# Fitting a minibinder to a Haemophilus ducreyi enzyme, one side chain at a time

The starting design was a helical minibinder of 64 residues, modelled against 2-C-methyl-D-erythritol 2,4-cyclodiphosphate synthase from Haemophilus ducreyi. Every structure and binding change described here was predicted by computation, and none was observed in an experiment.

Target sequence: MIRIGHGFDVHAFGEKRPLIIGGVTIPYHTGFIAHSDGDVALHALTDALLGAAALGDIGKLFPDTDQQYKNIDSRKLLIEAYRQVQTKGYQISNIDITIIAQAPKMRPHIDNMRQLIANDLNCDIDQINIKATTTEKLGFTGRGEGIACEAVALLSKKTV

Starting binder sequence: QRYTDEEMRALLARYLAEGDEDKLIGMASLYIERGGDVEVVRRYARRMKDEEDKRRMLAWVASR

Modelled complex:
């Protein structure tokens, strides 16, 4: 009664908007090019949850062609996706998120991200881990062109 | 949310005094996003010791 899901997302820098990752605004000179708020961590997590429940992916549930999702707060997408996961009879066991970025530093923001996600998903903060790494100045992340994020979610069958 | 405006200002002052600039940065970002006074953050950022973090924070505050 254990299910696993994985999500992966990438966004390029390039728009004059707040940089939002894990639901947290991070001080930086640019935001992401995106249809929504561009939250690469919440998008990866949303995909992990949907994948674990065999509900497809974020694009299936929240199409870019639907005007109601333009500039939407990715936390609303996450909350709705998890509600559908719970409707299928699953609950979160734990979540592990890796943010792949050369800059800005993620360390100042990780605890706020964990708390915000735990609140949004109504779970314990100990069920949410977030870590960051660089690619040692290699590739598009190392050149500072964008940020990638992976998420893994483990689900279990809901108990009473 | 968990923090009032007064509590966030107190945490900003405490993190600066402790020299915990990662926590200062994280709380400053949260404070401003909740409608906090940008000038409070600017004053604290000017007192930061890490030059790259200080420069980035001051530039960000100026764009707000």
């Amino acid at each position: 009664m254990i299910r696993i899901g994985h999500g992966f997302d990438v966004h390029a820098f390039g728009e004059k908007r707040p940089l939002i990752i894990g639901g947290v605004t991070i001080p930086y000179h640019t935001g992401f090019i995106a249809h929504s708020d561009g939250d690469v961590a919440l998008h990866a997590l949303t995909d992990a949850l949907l994948g674990a429940a065999a509900l497809g992916d974020i694009g299936k549930l929240f199409p870019d062609t639907d005007q109601q999702y333009k500039n939407i707060d990715s936390r609303k997408l996450l909350i709705e996706a998890y509600r559908q996961v719970q409707t299928k009879g699953y609950q979160i066991s734990n979540i592990d998120i890796t943010i792949i970025a050369q800059a800005p530093k993620m360390r100042p923001h990780i605890d706020n991200m964990r708390q915000l996600i735990a609140n949004d998903l109504n779970c314990d903060i100990d069920q949410i881990n977030i870590k960051a790494t660089t690619t040692e100045k290699l590739g598009f992340t190392g050149r500072g062109e964008g940020i990638a994020c992976e998420a893994v979610a483990l689900l279990s069958k809901k108990t009473v | 949310q968990r923090y009032t405006d007064e509590e966030m200002r107190a945490l900003l002052a405490r993190y600066l005094a402790e020299g915990d600039e990662d926590k200062l940065i994280g709380m400053a970002s949260l404070y401003i996003e909740r409608g906090g006074d940008v000038e409070v953050v600017r004053r604290y950022a000017r007192r930061m010791k890490d030059e790259e973090d200080k420069r980035r924070m001051l530039a960000w505050v100026a764009s707000r």

The binder sat on the target through helices 2 and 4. Its S29, E33, M57 and W60 met a target loop at T25 and P27, while its R56 lay against target Y28 and P104. Nearby, binder I25 and G26 met a target helix at P108 and N112. Binder D22 formed salt bridges with target K105 and R107, and binder D53 also paired with K105.

Each step introduced one or more substitutions into the parent sequence, meaning the best design up to that point, and was judged against it.

## The N-terminal region and helix 2

The first step was R2Y, at a binder loop arginine that grazed target Q115. With R2Y included, the binder was predicted to fall far short of the parent sequence. The tyrosine only brushed target N119. A rigid ring may suit this spot less well than a flexible chain, though such faint contacts hardly explain so large a loss.

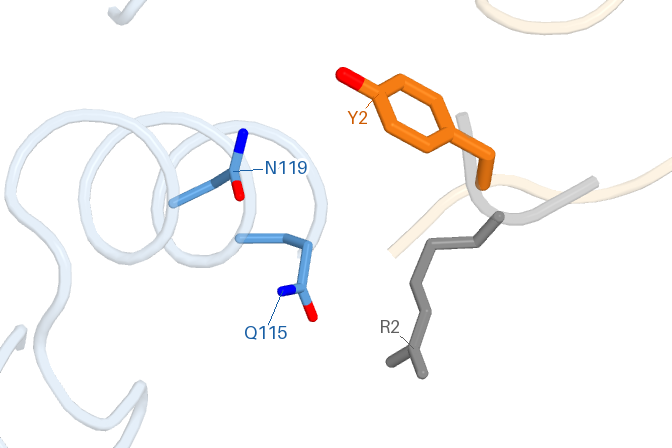
R2Y near target Q115 and N119, with the old side chain in gray, the new one in orange and target residues in blue. Only one of the repeated predictions is pictured each time, with dashes for its possible hydrogen bonds; the discussion ignores those that don't recur across predictions.

E33Q/R34N changed neighbors on helix 2. E33 had packed against target T25 and hydrogen-bonded to it, while R34 had no lasting contact. Once the pair was introduced, the modelled interaction was strengthened, and this became the parent sequence. Q33 hydrogen-bonded to the backbone of target G23 and T25 and packed against V24 and T25, while N34 stayed clear. An amide can donate hydrogen bonds to backbone carbonyls, as a carboxylate cannot. That may explain the gain, although neither substitution was tested alone.

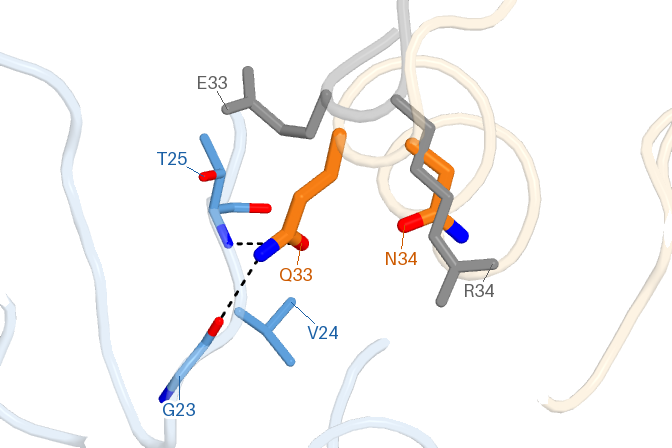
E33Q/R34N with target G23, V24 and T25.

D22Q removed the charge from a helix 2 aspartate that paired with target K105 and rested on P108. According to the structural model, it decreased binding. Glutamine kept the P108 contact but lost the salt bridge, suggesting that this basic patch favors an acidic partner.

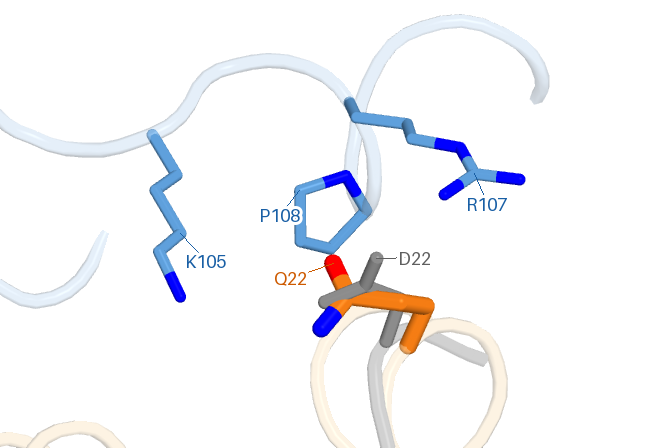
D22Q beside target K105, R107 and P108.

Q33W replaced the glutamine that lay along target G23, V24 and T25. Predicted binding under this substitution was severely impaired, and the model could not place the binder with confidence. An indole probably cannot reproduce the close fit of a slender amide against the loop backbone.

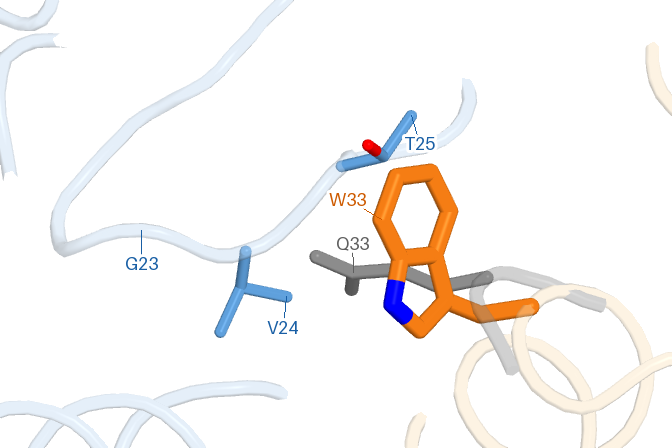
Q33W with target G23, V24 and T25.

G26W added a large side chain to helix 2 where the glycine backbone hydrogen-bonded to target N112. With this change, recognition of the target was expected to deteriorate sharply. No reliable binding arrangement emerged. Glycine lets helices approach closely, and tryptophan likely needed more room than there was.

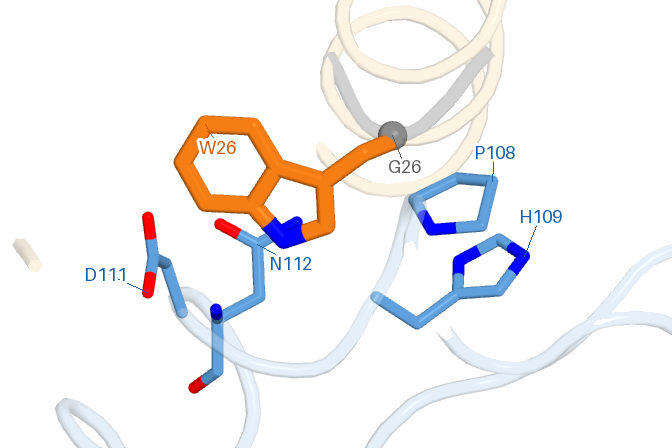
G26W laid onto the earlier design's pose, near target P108, H109, D111 and N112.

D5Y altered a helix 1 residue with no steady hold on the target. As long as D5Y was included, the binder was predicted to outbind the parent sequence, so the substitution was carried forward. The tyrosine made no steady contact either, leaving the gain unexplained by the interface.

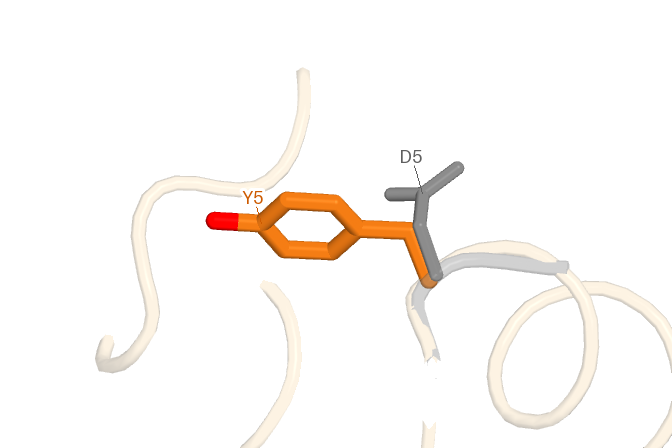
D5Y, with no target residue close enough to be drawn.

## Where helices 2 and 4 meet the target

I25W/M57W enlarged the binder residues resting on target P108 and P27, respectively. Once both were in place, the computed interaction was badly undermined. Each tryptophan still touched its proline. Binder R2, D22 and S29 gained polar contacts with target Q115, R107 and T25, but binder Q33 lost its packing on target V24. The added bulk may have shifted the binder, and the new contacts evidently did not compensate.

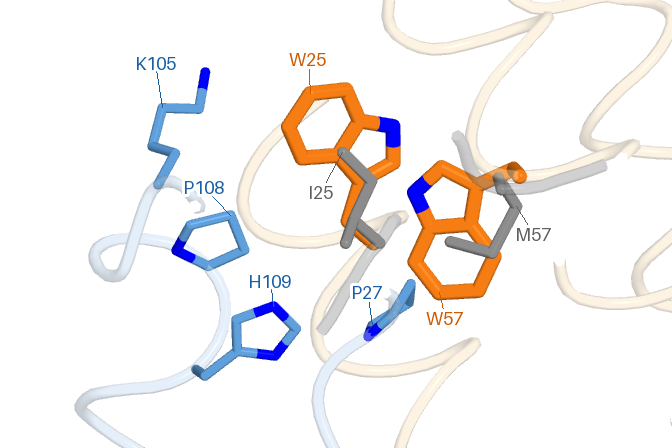
I25W/M57W among target P27, K105, P108 and H109.

The next step was D22N/Q33Y/D53G. Both aspartates had formed salt bridges with target K105, D22 also lay against R107 and P108, and Q33 had held the target's G23 to T25 stretch. According to the model, the combination greatly decreased binding, and no dependable pose was found. Losing the acids and placing another ring at position 33 could each have contributed.

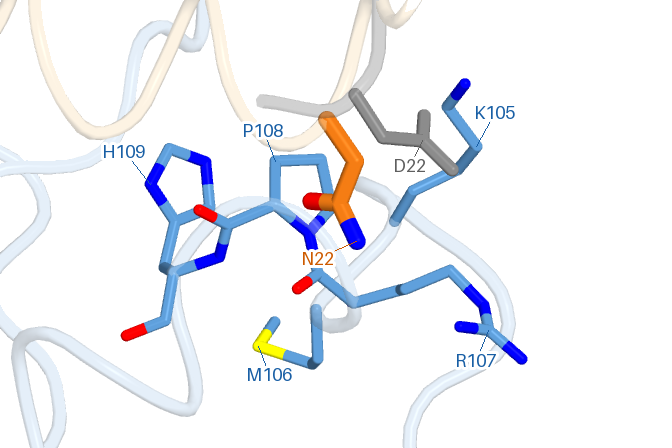
D22N laid onto the earlier design's pose, beside target K105, R107 and P108.

L30Q/Q33E/R56N changed a leucine that skimmed target N112, the loop-binding glutamine, and an arginine packed against target Y28. Predicted binding under this set was impaired. Q30 packed on N112 and N56 stayed on Y28, while E33 kept only T25. Binder I25, S29 and A59 gained contacts, but R2 left target Q115 and G26 lost its hydrogen bond to N112. The result fitted a preference for glutamine at position 33 without isolating it.

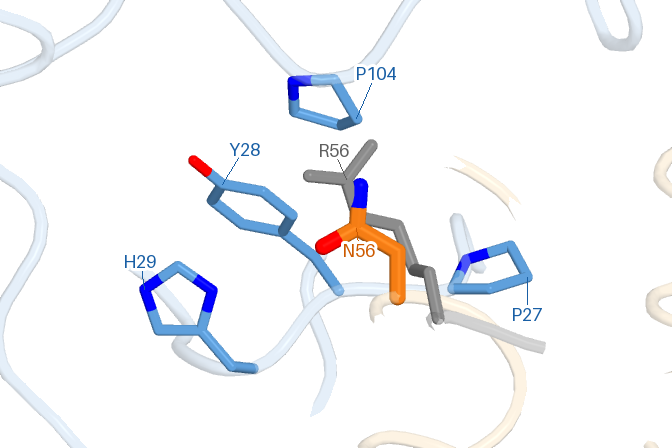
R56N with target P27, Y28, H29 and P104.

Y31F/R56Y altered a helix 2 tyrosine with no steady contact, along with the arginine on target Y28. With both made, recognition was expected to deteriorate. F31 remained off the interface. Y56 traded Y28 for packing on target P27 and P104 and a hydrogen bond to the P27 backbone, and binder S29 bonded to target T25. These contacts did not account for the decline, which could have come from either substitution.

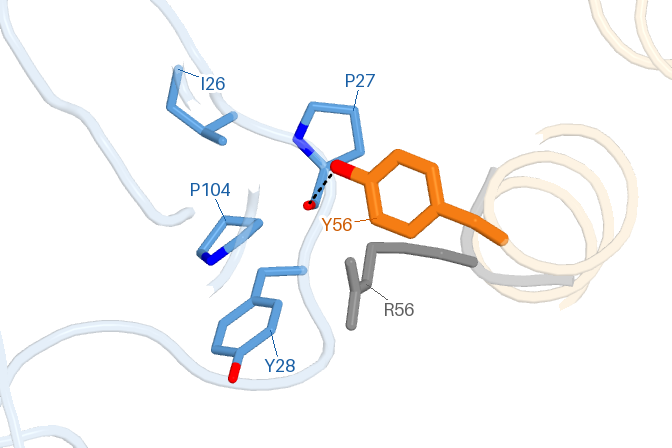
R56Y with target I26, P27, Y28 and P104.

R2F/I25L/M27S involved binder residues that lay on target Q115, rested on P108 and grazed N112, respectively. Carrying all three, the binder was predicted to underperform the parent sequence by a wide margin. Its position on the target became uncertain. The ring at position 2 recalled R2Y, but the other substitutions may have shared responsibility.

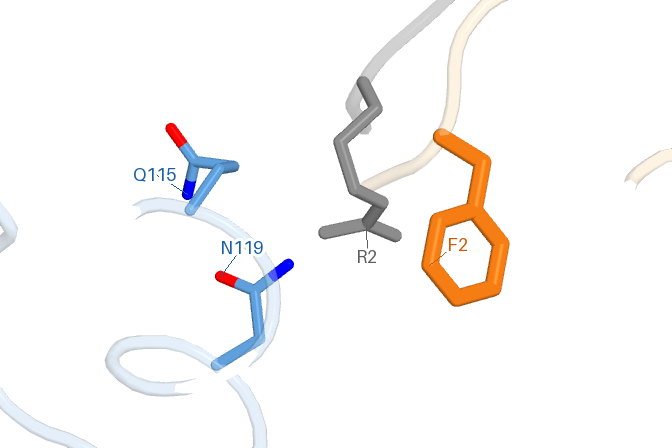
R2F laid onto the earlier design's pose, near target Q115 and N119.

D22P/L30A/R56E replaced the aspartate paired with target K105, the leucine near N112 and the arginine on Y28. Once these were made, the modelled interaction was much weaker. P22 kept only target P108, and A30 still grazed N112. E56 stayed on Y28 and hydrogen-bonded to target H29, while binder D50 picked up K105 and S29 bonded to T25. Proline removed a charge and may also have strained helix 2, making it a plausible but unproven cause.

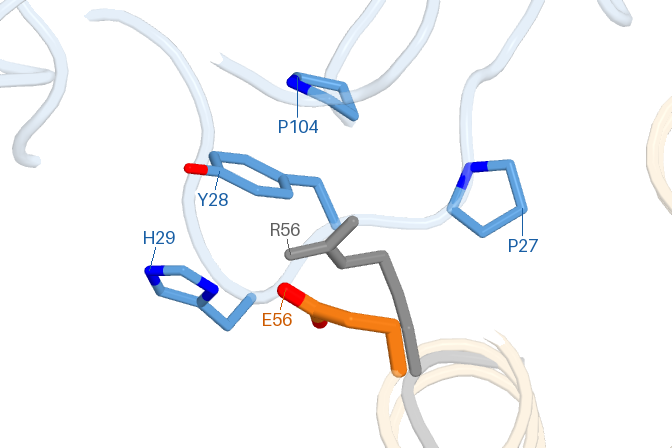
R56E with target P27, Y28, H29 and P104.

## The C-terminus and the central contacts

R64L changed the binder's terminal residue, which just reached target P18. According to the model, it left binding essentially unaffected, and the parent sequence was retained. Leucine made no steady contact, suggesting that the touch on P18 mattered little. Binder D22 gained a salt bridge to target R107, and S29 a hydrogen bond to T25. That S29 bond appeared in variants with very different outcomes, so it was a poor guide on its own.

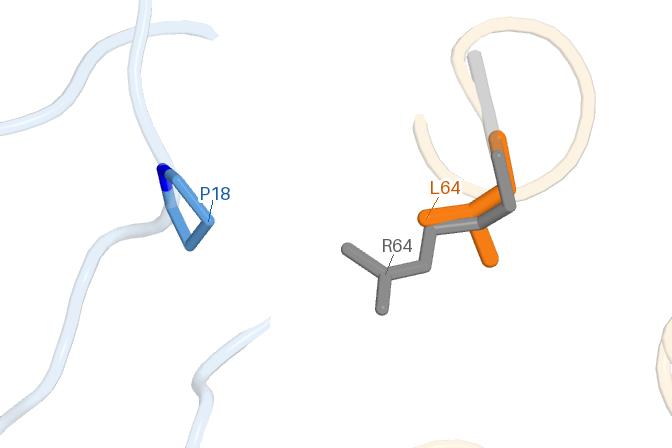
R64L near target P18.

G26A/L30I/R56Q changed the glycine bonded to target N112, the leucine grazing that same residue, and the arginine on Y28. Computed binding under this combination was heavily impaired. A26 touched target P108 but lost the N112 bond, I30 still only grazed N112, and Q56 moved to target P104. Binder S29, W60 and S63 gained contacts, whereas R2 lost target Q115 and Q33 lost G23 and V24. Even a methyl group at position 26 may have displaced helix 2, although it was not tested separately.

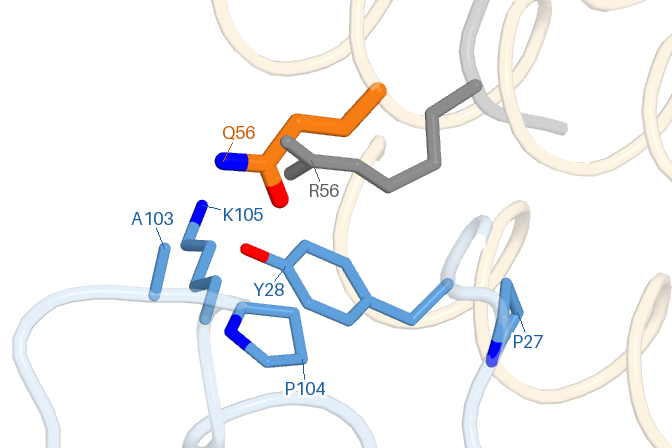
R56Q with target P27, Y28, A103, P104 and K105.

D22H/S29E/R56I replaced the acid beside target K105, the serine against P27 and the arginine on Y28. With these changes, recognition was predicted to deteriorate steeply, and the model settled on no trustworthy arrangement. The lost salt bridge, or a larger charged residue crowded against the target loop, could have been responsible.

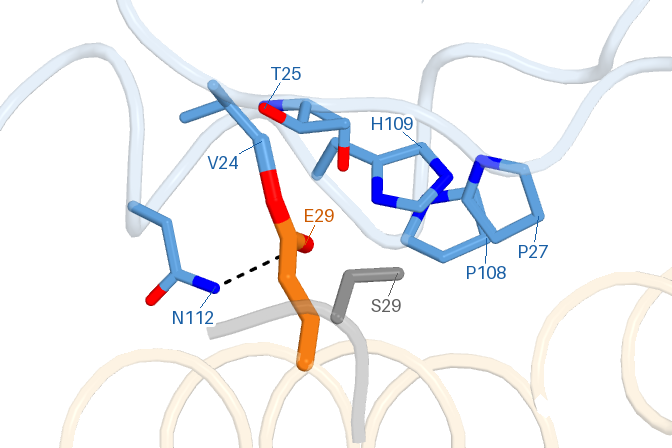
S29E among target V24, T25, P27, P108, H109 and N112.

R56V/A59E/S63M lay entirely in helix 4, where R56 touched target Y28 and the other two had no steady contact. With this set included, the binder was predicted to outbind the parent sequence and took its place. V56 packed on target P27, M63 packed on H29, and E59 brushed H29. Binder D22 also paired with target R107, and S29 bonded to the T25 backbone. Broader nonpolar packing along the loop may have helped, but no single substitution could be credited.

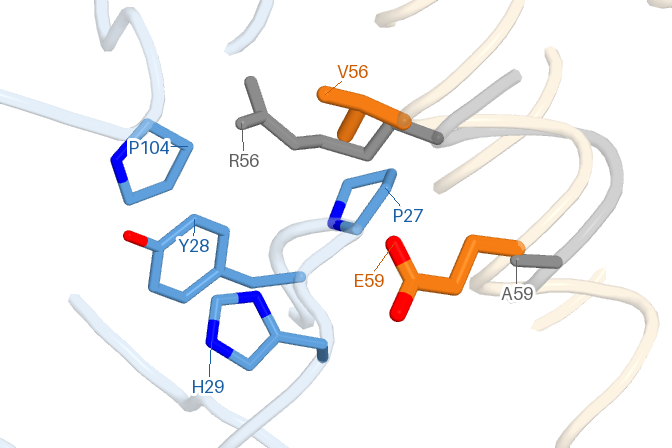
R56V/A59E with target P27, Y28, H29 and P104.

W60T shrank the helix 4 residue that covered target T25 and P27. Once it was made, the predicted interaction was greatly undermined. Threonine still touched P27 and hydrogen-bonded to the backbone of target Y28, but the T25 packing disappeared, as did binder S29's bond to T25. A new hydrogen bond apparently could not replace the broad surface of the indole.

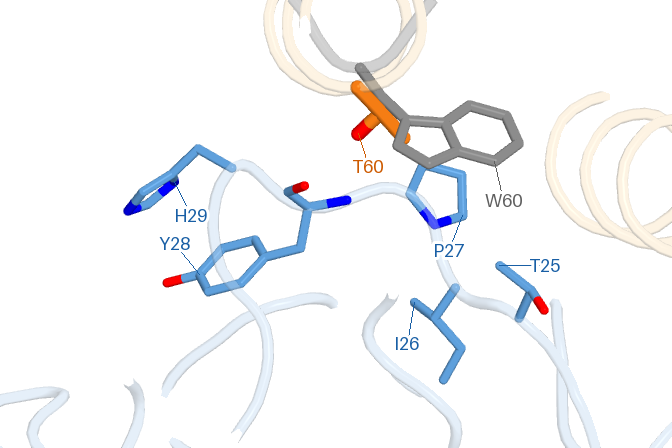
W60T along target T25, I26, P27, Y28 and H29.

## Facing the target helix

I25L exchanged the residue resting on target P108 for its isomer. According to the structural model, this decreased binding. Leucine still packed on P108, so the contacts alone did not explain the loss. Isoleucine branches closer to the backbone and may fit the proline ring better.

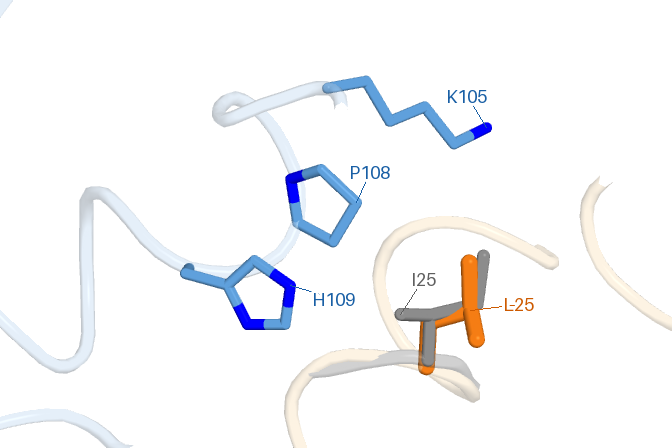
I25L beside target K105, P108 and H109.

R2M replaced the arginine lying on target Q115 with an uncharged chain. Predicted binding under R2M was preserved at about the same level, and the substitution was not kept. Methionine packed against target N112, Q115 and L116. Together with R2Y, this suggested that a long, flexible shape mattered more here than charge.

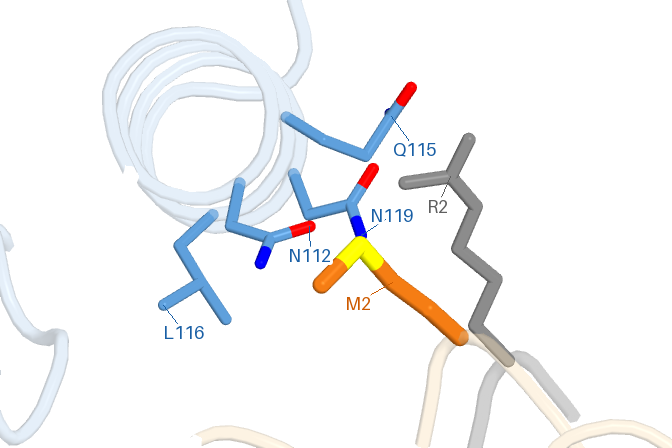
R2M with target N112, Q115, L116 and N119.

## The resulting interface

The best design carried D5Y/E33Q/R34N/R56V/A59E/S63M. It was predicted to bind far better than the starting design, with a confidently modelled interface.

Final binder sequence: QRYTYEEMRALLARYLAEGDEDKLIGMASLYIQNGGDVEVVRRYARRMKDEEDKRVMLEWVAMR

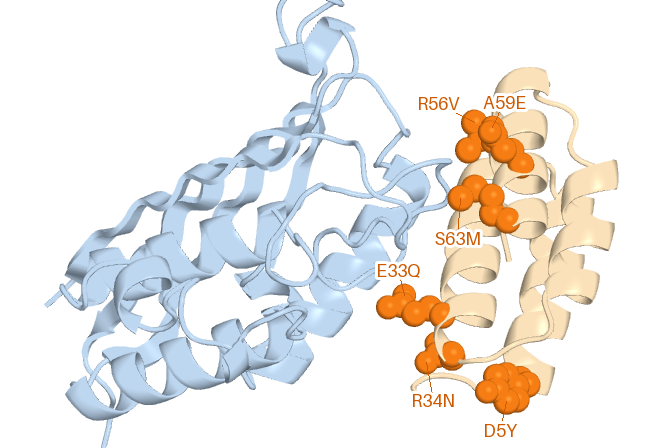
The whole final complex, with the target in pale blue, the binder in pale orange and side chains that differ from the start as orange spheres.

Along the target loop from G23 to H29, the predictions favor a binder with glutamine at position 33 to bond with the backbone and tryptophan at 60 to cover T25 and P27. Binder S29, V56 and M57 add packing on target P27, and M63 reaches H29, though their separate contributions remain unknown. At the target's K105 and R107, the predictions favor an acid at binder position 22, with D53 also pairing with K105. Against the target helix, they favor isoleucine at binder position 25, glycine at 26 and a flexible chain such as arginine or methionine at 2. Binder Y5 is favored too, for reasons the contacts do not reveal.

The predictions argue against neutralizing binder D22, shrinking W60, or placing aromatic rings at positions 2, 26 or 33. They also caution against swapping I25, even for leucine, and against assuming that added contacts will raise the predicted affinity.